Mutating a minibinder against a RelE/ParE family toxin

The target was a type II toxin-antitoxin system RelE/ParE family toxin from Chloroflexota.

Target sequence: MTNNPQILSVKFSPEARNDLADIRRYTFDQFGEDQVDAYLSKLAEGIKRVRDMPGIGRRHNEIPNDLLLVKLEQHYLIYQHVDDQIYIVRILFARSNLGRYFE

Starting binder sequence: MTKIEKEIKKLIKKIEKENGDEGKNDVKEIVESYPDDPEKILRGLGALAKEWALMGLLTKEEEKIFRKKFYKILKVEYKKAYKEYLKKNQ

Predicted complex (target, then binder):
């Protein structure tokens, strides 16, 4: 039992960390701490589903071919699954123009 | 910015030591966004702790400890605000 490759790690890009901070900030300013707690709990549940089942994401014409997209609540989670890691690249409002974030 | 700011700075230094400079920037933003509203600062830090836990920067236990410290500050410094906080969280 020298390694454990079936355990997927989850990491966030610097841009995804900023995206999450923007979500927290907006939600807190508009609705307060309780709504942040509720919404971020739902996002956390969705991210856990992606970790457990990385294949639920789909490709999209406006994002790079090596990235997957899944809708979690009102946001797209854009991520990469390589080996034993889920790398979250962006967390974008679902009605965003995806092309402007990727070229 | 007095006793609350000092306690917040202590907590930031602990988290920053474990998680890097990004925690310091997020806390600074919250403190500067509500300069005359200590209750809103403390509630914003509660929201930030949830964000950090989601990213794995805090364990569930660490998030609970962090929130417990800010609730203690609310209880001691802002009795009226703490009373309102309890009503909202029933």
């Amino acid at each position: 039992m020298t390694n454990n490759p079936q355990i997927l790690s989850v990491k966030f890009s610097p841009e995804a960390r900023n995206d999450l901070a923007d979500i927290r900030r907006y939600t807190f300013d508009q609705f307060g701490e309780d709504q942040v707690d509720a919404y971020l709990s739902k996002l956390a549940e969705g991210i856990k589903r992606v970790r457990d089942m990385p294949g639920i994401g789909r490709r999209h014409n406006e994002i790079p071919n090596d990235l997957l997209l899944v809708k979690l609540e009102q946001h797209y989670l854009i991520y990469q699954h390589v080996d034993d890691q889920i790398y979250i690249v962006r967390i974008l409002f679902a009605r965003s123009n995806l092309g402007r974030y990727f070229e | 910015m007095t006793k609350i700011e000092k306690e917040i700075k202590k907590l930031i230094k602990k988290i920053e030591k474990e998680n890097g400079d990004e925690g310091k920037n997020d806390v600074k933003e919250i403190v500067e966004s509500y300069p005359d509203d200590p209750e809103k600062i403390l509630r914003g830090l509660g929201a930030l702790a949830k964000e950090w836990a989601l990213m794995g920067l805090l364990t569930k236990e660490e998030e609970k400890i962090f929130r417990k410290k800010f609730y203690k500050i609310l209880k001691v410094e802002y009795k009226k605000a703490y009373k309102e906080y309890l009503k909202k969280n029933q």

Every structure and ranking here is a computed prediction, and none has been confirmed by experiment.

1. E51I+M55E ranked far lower than the starting design. In the binder's third helix, Glu51 had formed a salt bridge with the target's Arg24 and rested on its Leu20 and Ala21, while Met55 lay against target Phe12, Arg17 and Leu20. The mutant could not be placed reliably. Removing a paired charge and putting a new one beside greasy side chains could both have hurt.

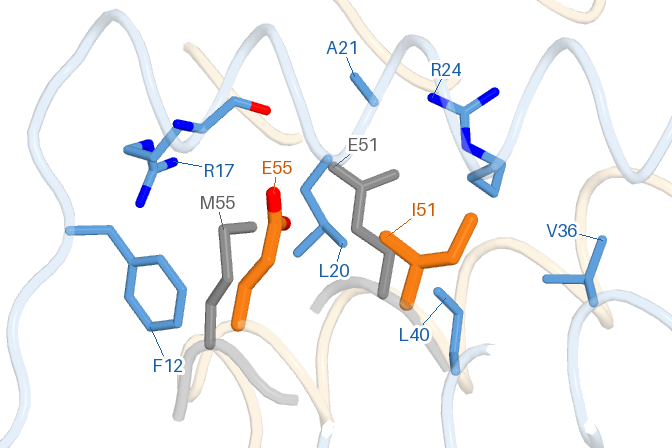
E51I+M55E laid onto the earlier pose near target Phe12, Arg17, Leu20 and Arg24, with old side chains gray, new ones orange and target residues blue. In every panel, a dashed line is a polar contact in that particular model; a bond that most other predictions lack is treated as absent in the text.

2. I30K+R43F also fell far below the start, with no dependable binding geometry. Binder Ile30 had only grazed the target's Arg24, but binder Arg43 had leaned on target Phe28 and paired with target Glu33. Phenylalanine could not supply that charge, and the new lysine may have been repelled by Arg24.

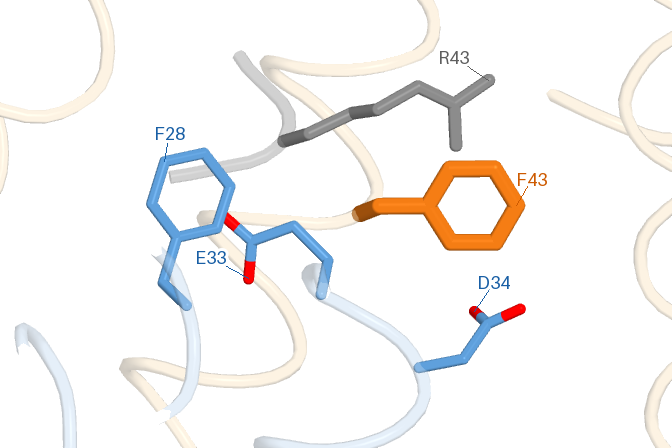
R43F beside target Phe28, Glu33 and Asp34.

3. With I30W+R67K, the design ranked lower. The tryptophan, in helix 2, spread over the target's Arg24, Arg25 and Phe28, and position 67, in helix 4, switched its salt bridge from target Glu33 to Asp37. Meanwhile, binder Lys50 and Glu51 lost some packing, so the added bulk may have disturbed a fit elsewhere.

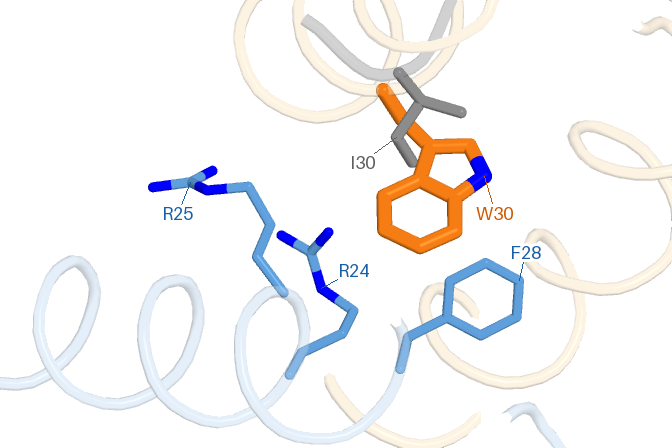
I30W with target Arg24, Arg25 and Phe28.

4. N19Y+D26Q ranked higher and became the incumbent. Asn19, in a binder loop, had made no lasting contact, whereas tyrosine lay against the target's Arg17. Binder Gln26 merely brushed target Ala21 and Arg24. An aromatic ring suits the flat face of arginine, which made Tyr19 the likelier contributor, although neither mutation was tested alone.

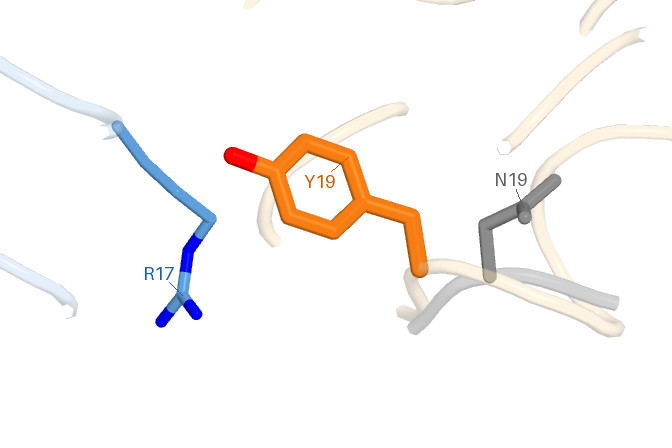
N19Y beside target Arg17.

5. E32N+S33K ranked higher again and was carried forward with the previous pair. In helix 2, the binder's Lys33 formed a salt bridge with the target's Asp29, where serine had made no steady contact. Binder position 32 stayed clear of the target. The new charge pair probably helped, though removing a nearby acid may have mattered too.

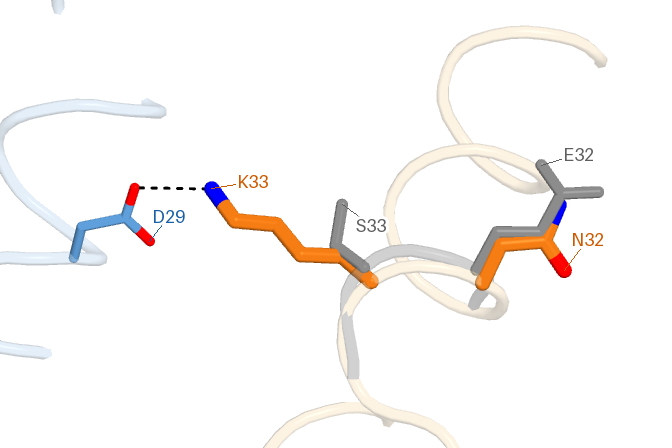
E32N+S33K near target Asp29.

6. G23I+I73K ranked lower than the new incumbent. Neither binder position, one in helix 2 and the other in helix 4, engaged the target consistently before or afterward. The contacts offered no explanation.

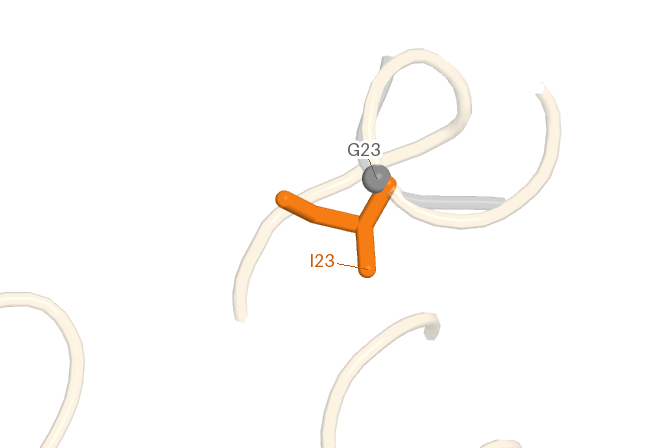
G23I, with no target residue close enough to draw.

7. A lower rank followed G56L+Y82L as well. Neither site held a target contact in either design. Elsewhere, binder Leu54 and Leu57 gained hydrophobic contacts, while binder Arg67 stopped packing against target Asp37. Loop glycines can take backbone shapes that leucine tolerates poorly, so strain at position 56 was one possibility.

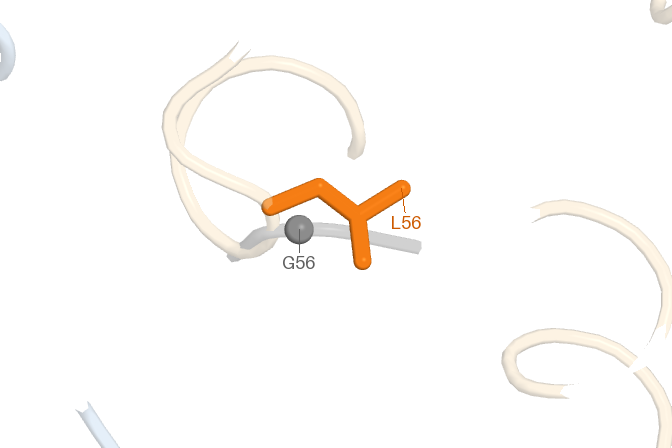
G56L, with no target residue within drawing range.

8. W52Y+M55Q ranked far lower. Binder Gln55 kept methionine's neighbors, the target's Phe12, Arg17 and Leu20, and position 52 had no steady contact with either ring. A polar amide may have suited this largely greasy patch poorly, or tryptophan may have supported the binder's fold. Keeping the same partners did not preserve the ranking.

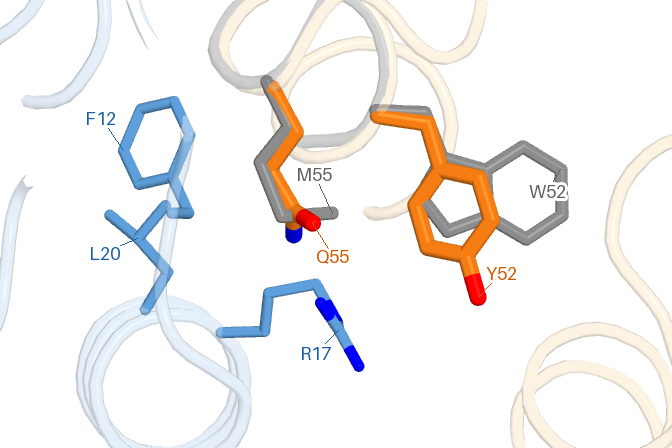
W52Y+M55Q near target Phe12, Arg17 and Leu20.

9. K33H+K50Y dropped far below the incumbent, and the binder adopted a different pose. Its Lys33 had paired with target Asp29, and its Lys50 had paired with target Asp37 and hydrogen-bonded to Ser41. Now His33 met the target's Pro14 and Glu15, while Tyr50 lay among its Phe12, Leu20, Leu40 and Ala44. The lysines had plausibly helped fix the binder's orientation.

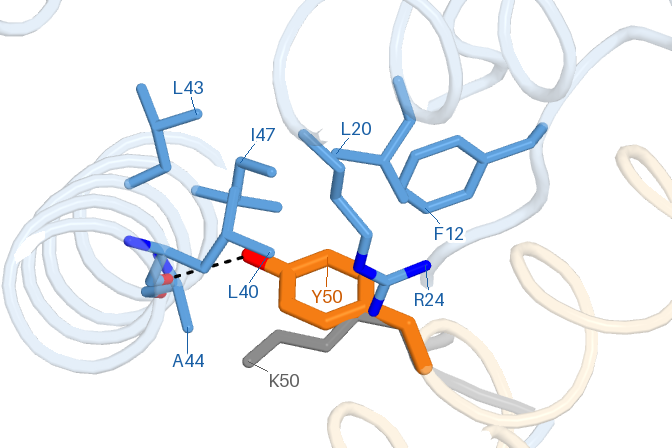
K50Y, with the old binder laid onto the new pose, near target Phe12, Leu20, Leu40 and Ala44.

10. For E51D+M55F the rank was far lower, and no trustworthy pose emerged. Aspartate kept the charge of binder Glu51 but may have been too short to reach target Arg24. Phenylalanine kept position 55 hydrophobic, but its rigid ring may have fitted against target Phe12 and Leu20 less well than flexible methionine.

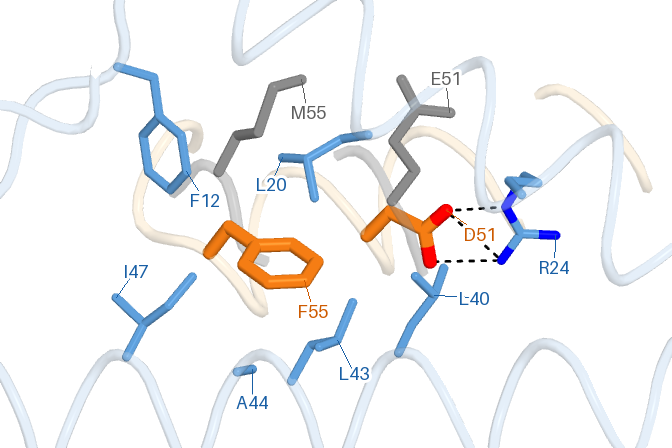
E51D+M55F near target Phe12, Leu20, Arg24 and Leu40.

11. L54Y+N89I ranked far lower. Binder Leu54 had nestled among the target's Phe12, Leu20, Leu40 and Ala44, and tyrosine retained only Ala44. Near the binder's C terminus, position 89 lost a faint contact with target Asp34. The likelier cause was a large, polar-tipped ring in a hollow that suited leucine.

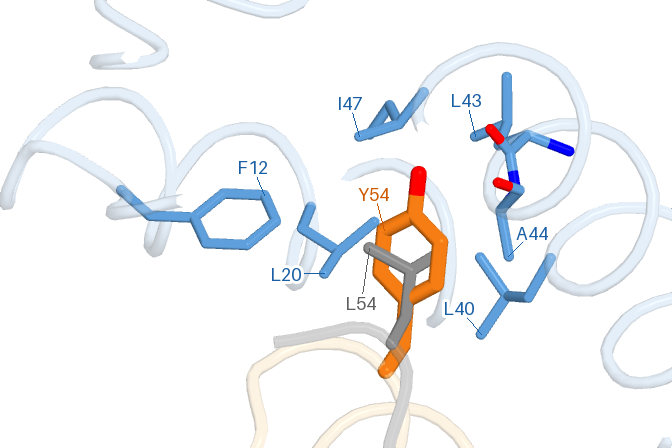
L54Y with target Phe12, Leu20, Leu40 and Ala44.

12. G44L+G46E, both in helix 3, left the design ranked far lower. Binder Leu44 gained packing on target Phe28, but binder Arg43 lost its own, and binder Tyr34 and Ala47 also gave up contacts. Binder Glu46 made no steady contact where glycine had skimmed target Glu33. Crowding or repulsion between the acids could have been responsible.

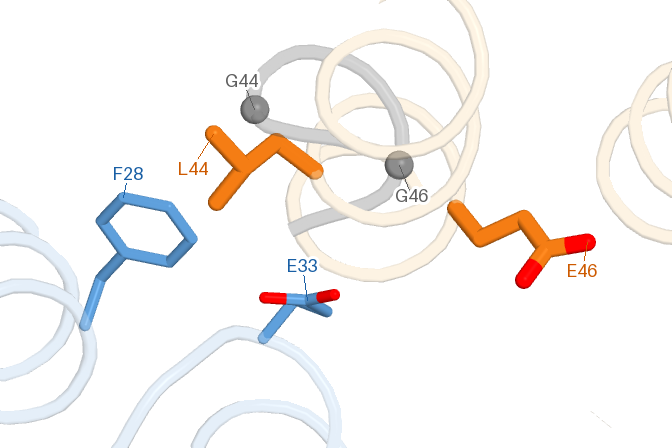
G44L+G46E beside target Phe28 and Glu33.

13. A47F+L54M ranked far lower too. Binder Ala47 had sat against the target's Arg24 and Val36, whereas phenylalanine left Arg24 and spread to the target's Phe28, Glu33 and Asp37. Binder Met54 reached target Leu43 but missed Phe12, and binder Arg67 lost its bridge to Glu33. The ring may have been too bulky, or methionine a poorer fit than leucine.

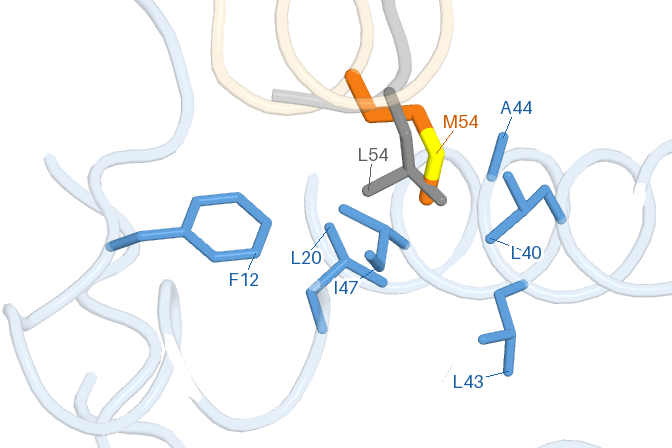
L54M with target Phe12, Leu20, Leu40, Leu43 and Ala44.

14. K33E+E51L ranked far lower, with a shifted pose. Binder Glu33 rested on target Phe28 instead of pairing with Asp29. Binder Leu51 packed against the target's Leu20, Arg24 and Leu40 but could form no salt bridge, and binder Tyr19 left target Arg17. Hydrophobic contact apparently did not compensate for the lost charge pairs.

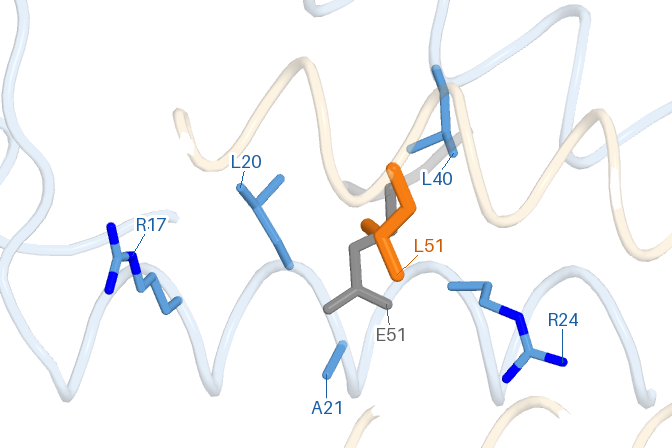
E51L near target Leu20, Ala21, Arg24 and Leu40.

15. With Y19F+E51Y, the mutant ranked far lower and its placement was uncertain. Binder position 19, previously against target Arg17, lost only a hydroxyl, while position 51 lost the acid that paired with target Arg24. Suspicion fell mainly on the latter, since every mutant lacking Glu51 had fared badly, though always alongside another mutation.

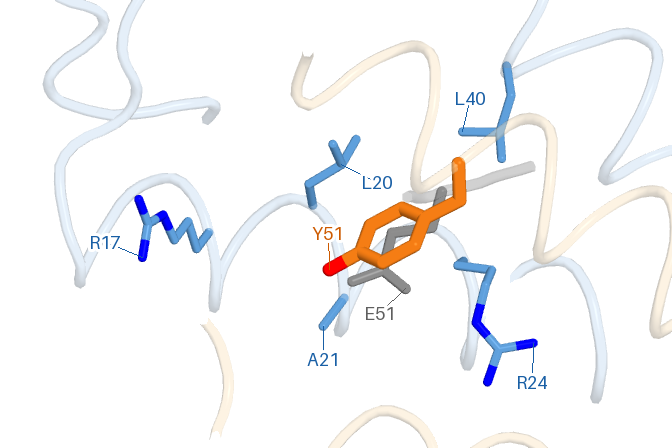
E51Y near target Leu20, Ala21 and Arg24.

16. R43Q+M55A ranked far lower and yielded no convincing complex. Binder Arg43 had lain along the target's Phe28 and Glu33, and binder Met55 along its Phe12, Arg17 and Leu20. Shortening both side chains probably stripped packing from opposite ends of the interface.

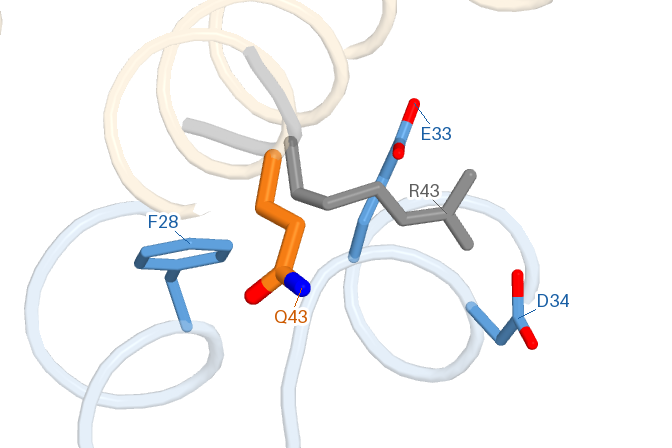
R43Q laid onto the earlier pose near target Phe28, Glu33 and Asp34.

17. Y34F+G46A ranked about level with the incumbent, which stayed in place. The ring at binder loop position 34 still packed on target Phe28 but lost its hydrogen bond to Asp29, while binder Ala46 settled against target Glu33. Either the hydroxyl mattered little or gains elsewhere, including a bridge from binder Glu22 to target Arg17, offset its loss.

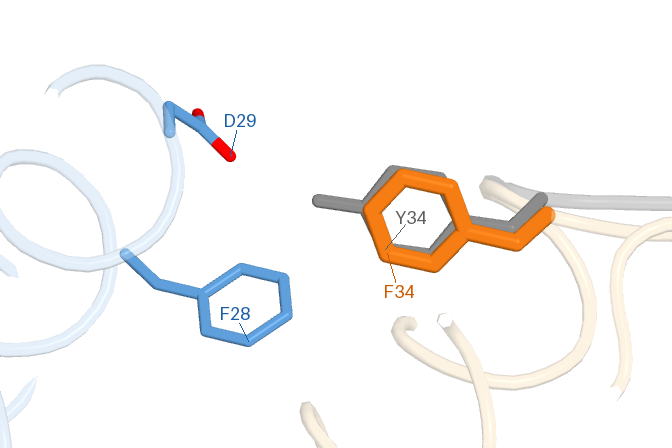
Y34F beside target Phe28 and Asp29.

18. E29Y+R67N ranked far lower. Binder Tyr29 still touched the target's Arg25 but lacked glutamate's salt bridge. Binder Arg67 had paired with target Glu33 and Asp37, and the short, neutral asparagine reached neither. The lost charge pairing was the probable cause, though the two mutations could not be separated.

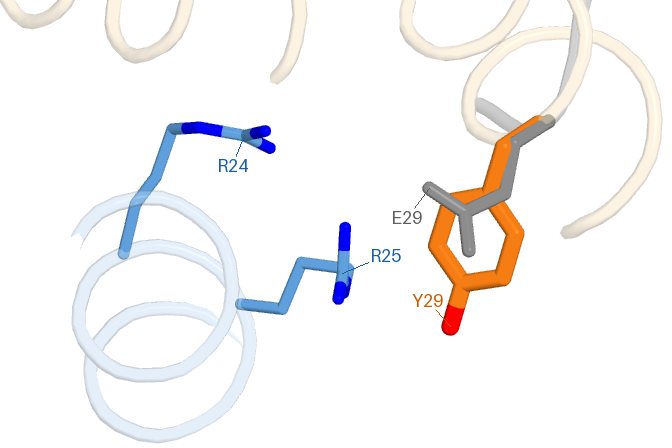
E29Y beside target Arg24 and Arg25.

The best design overall was the fifth mutant, carrying N19Y+D26Q+E32N+S33K. It ranked far higher than the start, and its interface was predicted with confidence.

Final binder sequence: MTKIEKEIKKLIKKIEKEYGDEGKNQVKEIVNKYPDDPEKILRGLGALAKEWALMGLLTKEEEKIFRKKFYKILKVEYKKAYKEYLKKNQ

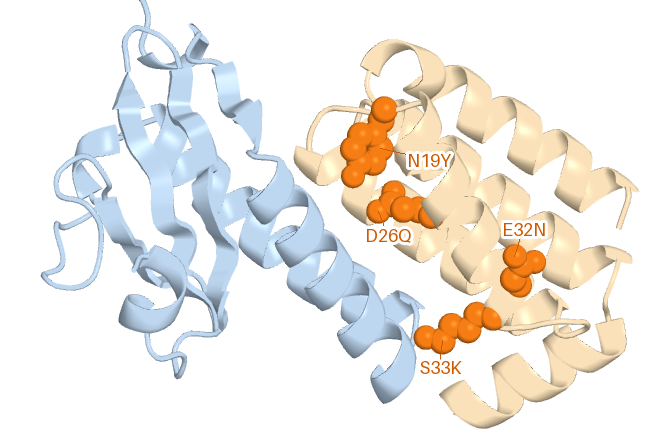
The final complex, with the target pale blue, the binder pale orange and side chains that differ from the start as orange spheres.

Because mutations came in pairs, preferences at single positions remained inferences. The predictions favored a closely fitted hydrophobic center on the binder's third helix: Leu54 among the target's Phe12, Leu20, Leu40 and Ala44, flexible Met55 beside it, and small Ala47 against target Arg24 and Val36.

Around that center, they favored long side chains of complementary charge. Binder Glu51 and Glu29 met the target's Arg24 and Arg25, while binder Lys33, Lys50 and Arg67 met the target's acidic Asp29, Asp37 and Glu33. Packing at the edges came from binder Tyr19 on target Arg17, and from binder Lys40, Arg43 and a ring at position 34 on target Phe28.

The changes to avoid, by these predictions, were shortening, neutralizing or reversing the paired charges, putting polar groups or rings at binder positions 54 and 55, and adding bulk at positions 30, 44 or 47. Both gains came from mutants that gave an unengaged position a suitable partner on the target while leaving the center intact.